# Substitutions in a minibinder against a Paraburkholderia tropica response regulator

The target was a response regulator from Paraburkholderia tropica, possibly a single domain of the full protein. The site was a mostly helical surface with adjoining loops, where small and nonpolar residues lay among charged ones.

Target sequence: MPRVLVVDDLAAARQAIVALLALEGFDVRAAASGPEAVDLVREWPPHVVVLDVTMPEHDGFAVAAVLRGLRSTAEAVIVATTGYDIDELKAKGPLENFDALFLKGEDGALLTTLIRTAIVQKGEAA

Starting minibinder, 84 residues: SKKELIEEGFEIVKGNPSLNWAFSVFAEEFLKAIEAGELDELPGLSKHMDFSVAASDMKKIAKKRLSPEDAKAFAKLLDKLLAN

The binder met the site with its second and third helices. From helix 2, W21 lay against target G34, P35, V38, H58, A62, V63 and V66, while helix 3 ran from target R71 across A65 toward P94. Every structure and outcome here was predicted by computation, and none was measured. Each mutant was compared with the parent sequence, meaning the best design up to that point.

## S18→K and K64→L

Together, S18→K and K64→L sharply reduced predicted binding. In the parent, S18 on helix 2 hydrogen-bonded to the backbone of target E57 and D59 and to the D59 side chain. Binder K64 on helix 3 bonded to the backbone of target K90 and rested against K92. The mutant could not be placed reliably on the target, and neither substitution could be singled out.

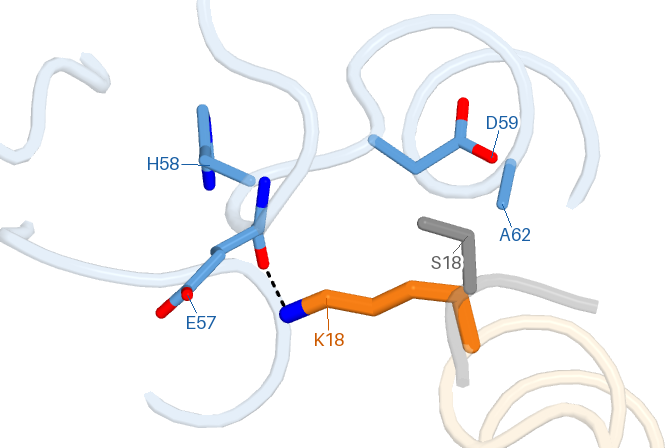
S18→K near target E57, H58, D59 and A62, with the old side chain gray, the new one orange and target residues blue. The close-ups each come from a single predicted structure, whose polar contacts are dashed; the discussion ignores those that don't recur across predictions.

## E29→L and L45→E

The mutant carrying E29→L and L45→E ranked worse. On helix 2, E29 had formed a salt bridge with target R42, whereas leucine only grazed target L70. On helix 3, L45 had leaned against target R71, and glutamate found no lasting partner. Binder K64 also slipped off target K92. Any of these losses may have contributed.

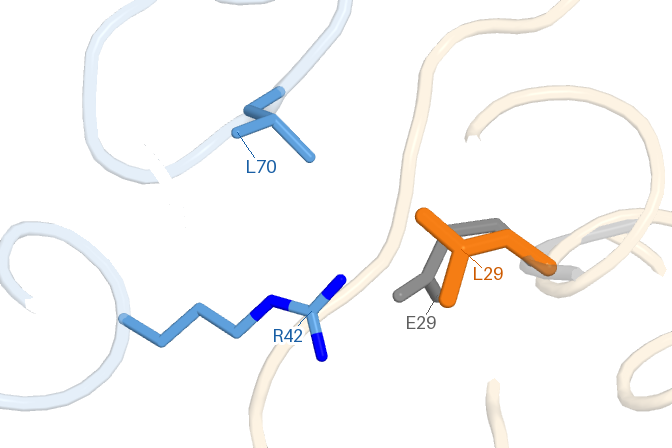
E29→L beside target R42 and L70.

## D57→S

Computed binding went up with D57→S. The helix 3 aspartate had touched target A65 and hydrogen-bonded to target N97. Serine kept the A65 contact, although binder K64 lost its contact with target K92. A small neutral side chain may be easier to bury against alanine than a carboxylate, which is costly to strip of water. This mutant became the parent sequence.

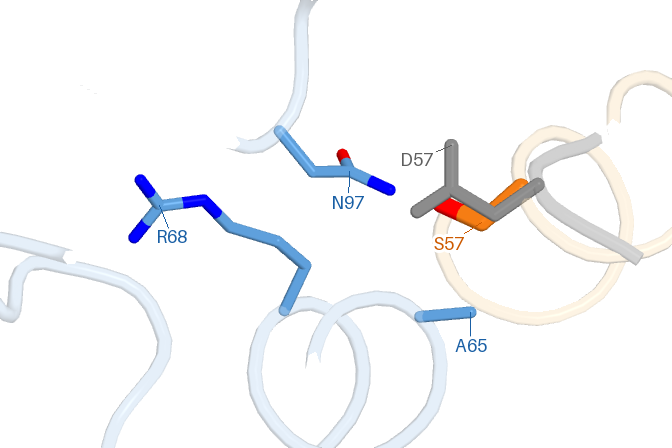
D57→S with target A65, R68 and N97.

## K60→A and R65→D

Combining K60→A and R65→D on helix 3 gave a predicted loss. Alanine still touched target P94 and E96 but lacked the lysine's salt bridge to E96. Binder R65 had paired with target D59 and hydrogen-bonded to the backbone of target K92; aspartate instead set a negative charge beside D59. The lost charge pairing was a plausible cause, though each substitution's share was unknown.

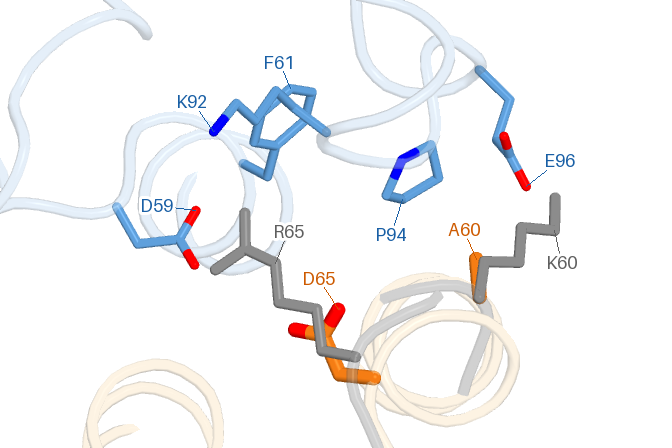
K60→A and R65→D among target D59, F61, K92, P94 and E96.

## N16→D and D50→I

Predicted binding improved with N16→D and D50→I. Binder position 16, in a loop, had no persistent target contact before or after. On helix 3, D50 had made a backbone hydrogen bond to target G69, while isoleucine lay against G69, R71 and A74.

Other contacts shifted as well. Binder A22 met target A62 and binder E29 met target L70, while binder L45, S46 and H48 let go of target R71 and binder K47 moved near it. The new nonpolar contacts may explain the gain, but neither substitution was tested alone. Both were carried forward into the parent sequence.

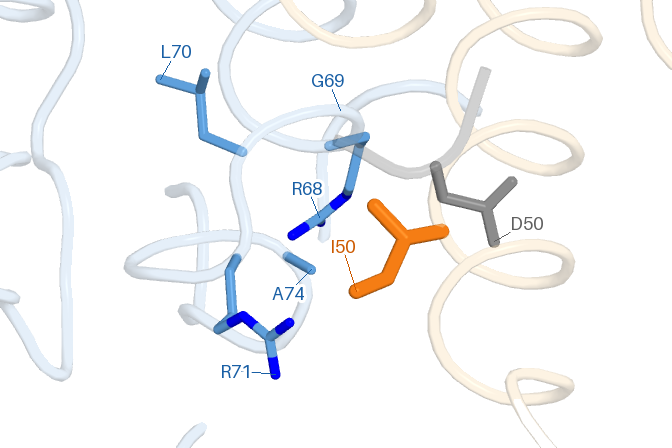
D50→I alongside target R68, G69, L70, R71 and A74.

## R65→T

On its own, R65→T caused a large predicted loss. Threonine held no lasting contact with the target, so the salt bridge to target D59 and the bond to the K92 backbone disappeared. Binder S18 also lost hydrogen bonds to target E57 and D59, and binder W21 left target A62. New contacts elsewhere on helix 3 did not compensate, suggesting that the long arginine helped seat both helices.

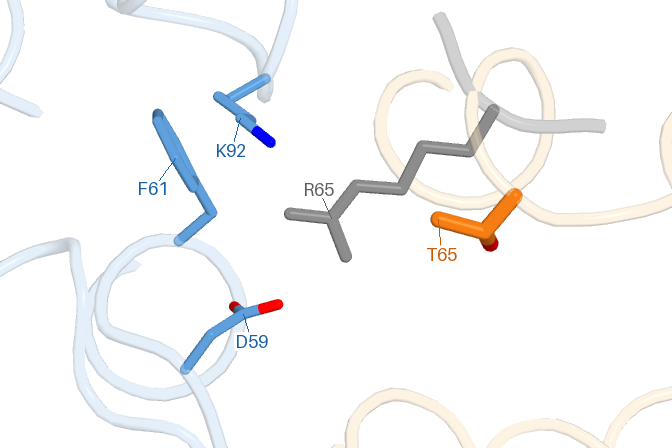
R65→T near target D59, F61 and K92.

## V25→G

The V25→G mutant ranked far worse. Valine on helix 2 had rested against target V66, one turn from binder W21, and with glycine no dependable binding arrangement emerged. Glycine removes the nonpolar side chain and tends to loosen helices, so either effect could have been responsible.

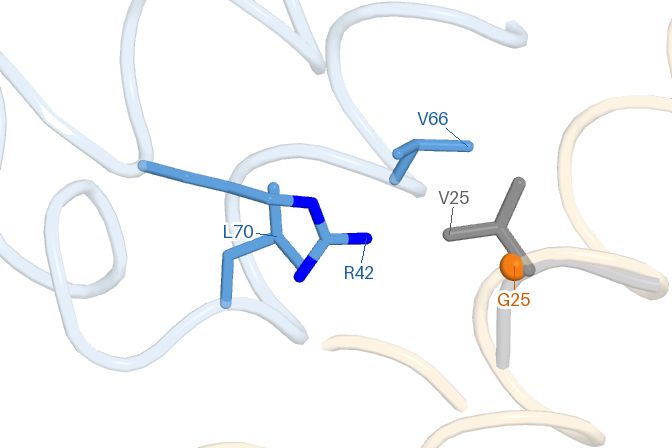
V25→G, laid onto the parent's pose, with target R42, V66 and L70.

## A54→L

Computed binding fell steeply with A54→L. The helix 3 alanine had sat against target R68, whereas leucine reached target A65 and V66. Binder W21 and A22 both lost target A62, and binder I50 lost target A74. The larger side chain probably acted as a wedge, making its own contacts at the expense of its neighbors.

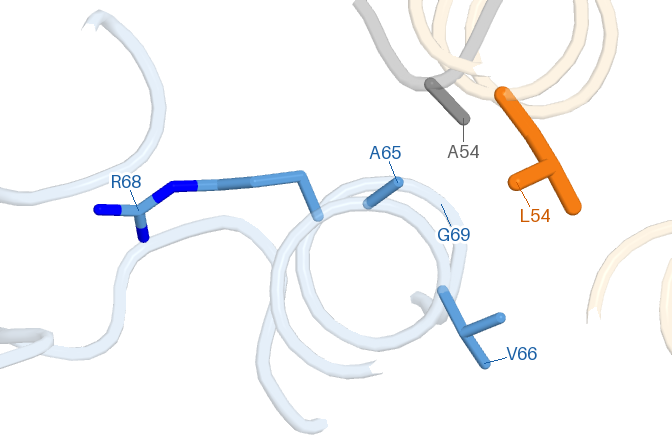
A54→L facing target A65, V66, R68 and G69.

## S18→F

S18→F was expected to hurt binding greatly. Serine had hydrogen-bonded to the target loop at E57 and D59, and the mutant's position on the target was uncertain. Phenylalanine has no hydroxyl and needs much more room. Like the earlier lysine mutant, this was consistent with a tight spot suited to a small polar residue.

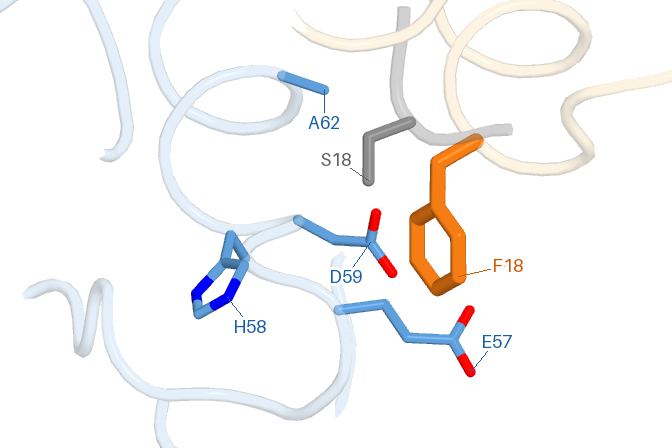
S18→F next to target E57, H58, D59 and A62.

## A22→S and A54→G

Predicted binding was reduced by A22→S with A54→G. On helix 2, serine preserved the alanine's contact with target A62. On helix 3, glycine only brushed target A65, R68 and G69, where alanine had sat against R68, although binder I50 gained target L70. A missing methyl group, a more flexible helix or a hydroxyl against a nonpolar surface could each have contributed.

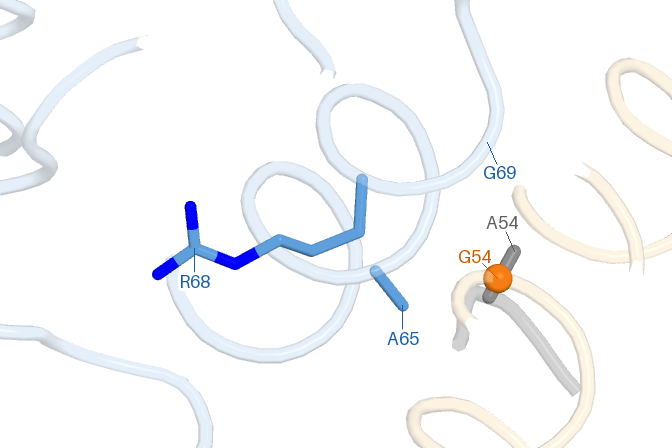
A54→G opposite target A65, R68 and G69.

## K47→Q

K47→Q left predicted binding essentially unchanged. The helix 3 lysine had lain against target R71 despite their like charges. Glutamine hydrogen-bonded to that arginine, and binder L45 picked up contacts with target R71 and E75. The contacts did not explain why this brought no benefit, and the parent kept K47.

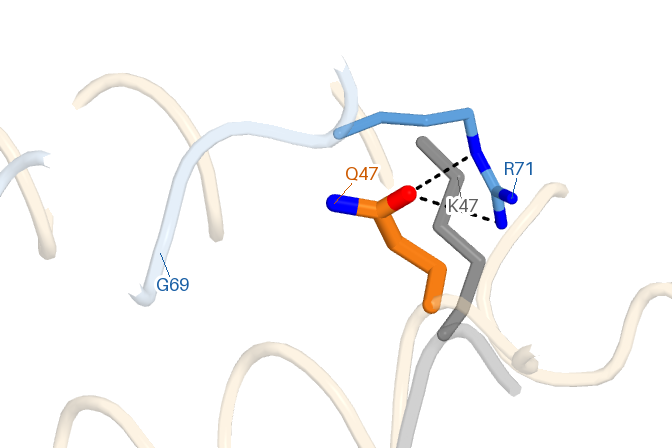
K47→Q by target G69 and R71.

## A22→Y and F51→L

A large predicted loss followed A22→Y and F51→L. Binder A22 had met target A62, while F51 on helix 3 had only skimmed target G69. The mutant gave no trustworthy complex. Tyrosine may have been too large for a gap where two alanines met, though replacing F51 could also have disturbed the binder's own fold.

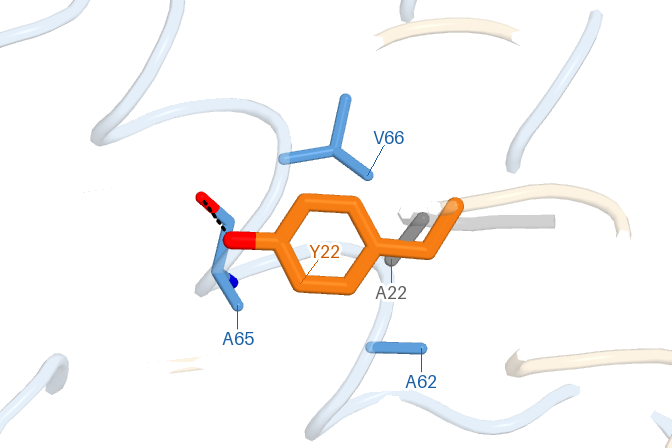
A22→Y with target A62, A65 and V66.

## K47→Y and I50→Q

With K47→Y and I50→Q, the mutant ranked about level with the parent. Tyrosine stayed against target R71 and replaced the like-charge pairing with a hydrogen bond. Glutamine kept the isoleucine's contacts with target G69 and A74, lost R71 and bonded to the G69 backbone. Binder S57 lost its backbone bond to target N97. This end of helix 3 seemed tolerant, unless opposing effects cancelled, and neither substitution was kept.

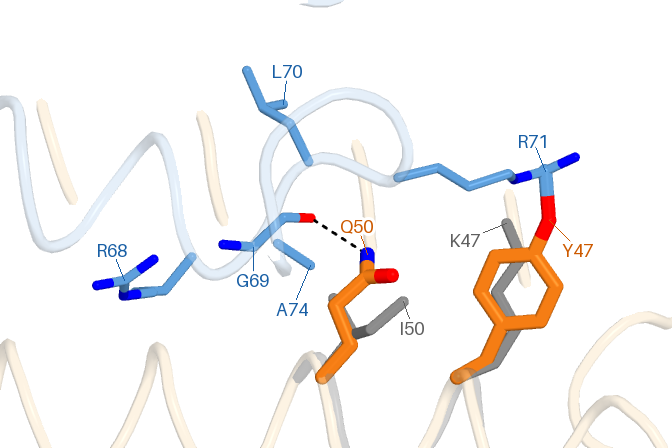
K47→Y and I50→Q around target R68, G69, L70, R71 and A74.

## K47→R and R65→N

K47→R with R65→N strongly lowered computed binding. Arginine at binder position 47 behaved like lysine, holding a positive charge against target R71. Asparagine at position 65 lost the links to target D59 and K92. Binder S18 also lost its bond to the D59 side chain, and binder W21 and A22 left target A62. The resemblance to R65→T pointed to position 65 as the likelier cause.

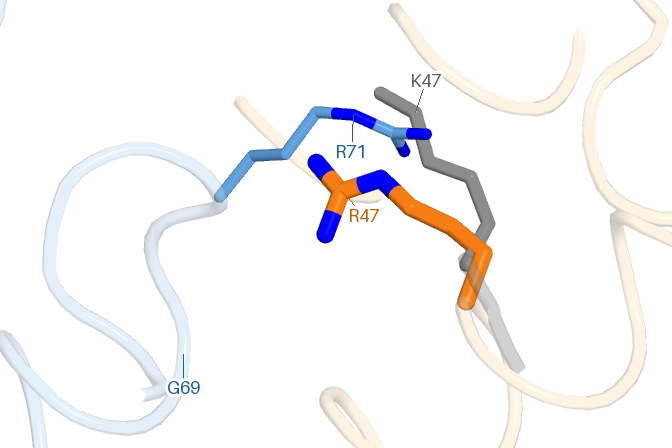
K47→R close to target G69 and R71.

## A54→W

The A54→W mutant ranked much worse than the parent. Tryptophan traded the alanine's contact with target R68 for V66 and G69. As with leucine, binder W21 and A22 came off target A62 and binder I50 came off target A74. The repeated pattern supported the inference that bulk here pried the surfaces apart.

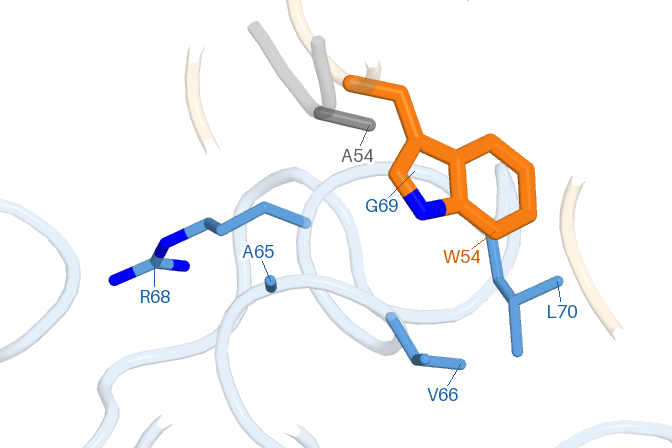
A54→W amid target A65, V66, R68, G69 and L70.

## E29→Q and V53→E

Predicted binding held steady with E29→Q and V53→E. On helix 2, glutamine retained target L70 but gave up the salt bridge to target R42, while binder K32 was no longer near that like charge. On helix 3, glutamate touched target R68 more lightly than valine had. A new salt bridge from binder E41 to target R71, and contacts from binder L45 to target R71 and E75, may have offset the losses. The parent sequence was retained.

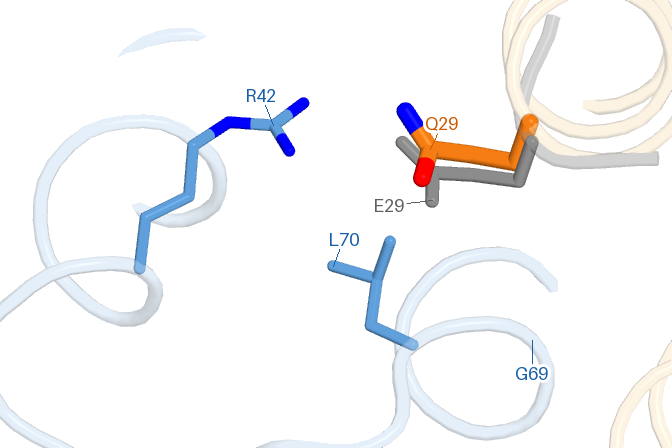
E29→Q near target R42, G69 and L70.

## The design with N16→D, D50→I and D57→S

The best design carried N16→D, D50→I and D57→S. It ranked far better than the starting minibinder, and its interface was predicted with confidence.

Final sequence: SKKELIEEGFEIVKGDPSLNWAFSVFAEEFLKAIEAGELDELPGLSKHMIFSVAASSMKKIAKKRLSPEDAKAFAKLLDKLLAN

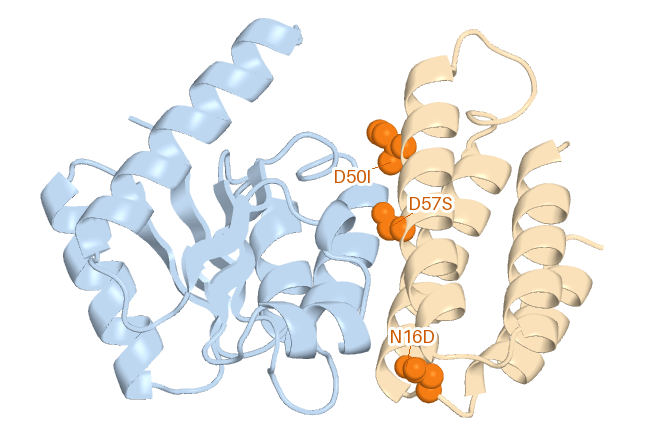
The whole final complex, with the target pale blue, the binder pale orange and side chains that differ from the start as orange spheres.

## What the predictions favored

The modelled interface centered on binder W21 and V25, which covered the nonpolar target surface around V66, with binder I61 against target F61 and P94. Of these, only V25 was varied. The predictions favored a small hydrogen-bonding serine at binder position 18 and a long, positive arginine at 65, both engaging target D59.

Where the helices came close to the target, they favored small side chains: alanine at binder positions 22 and 54, and serine over aspartate at 57. Position 50 appeared to suit an uncharged residue covering target G69 and A74, although the evidence at 22 and 50 came only from paired substitutions. Binder position 47 was tolerant, and the salt bridge from binder E29 seemed dispensable.

The predictions argued against bulk at binder positions 18 and 54 and probably 22, against glycine at 25, and against short polar or acidic replacements for R65.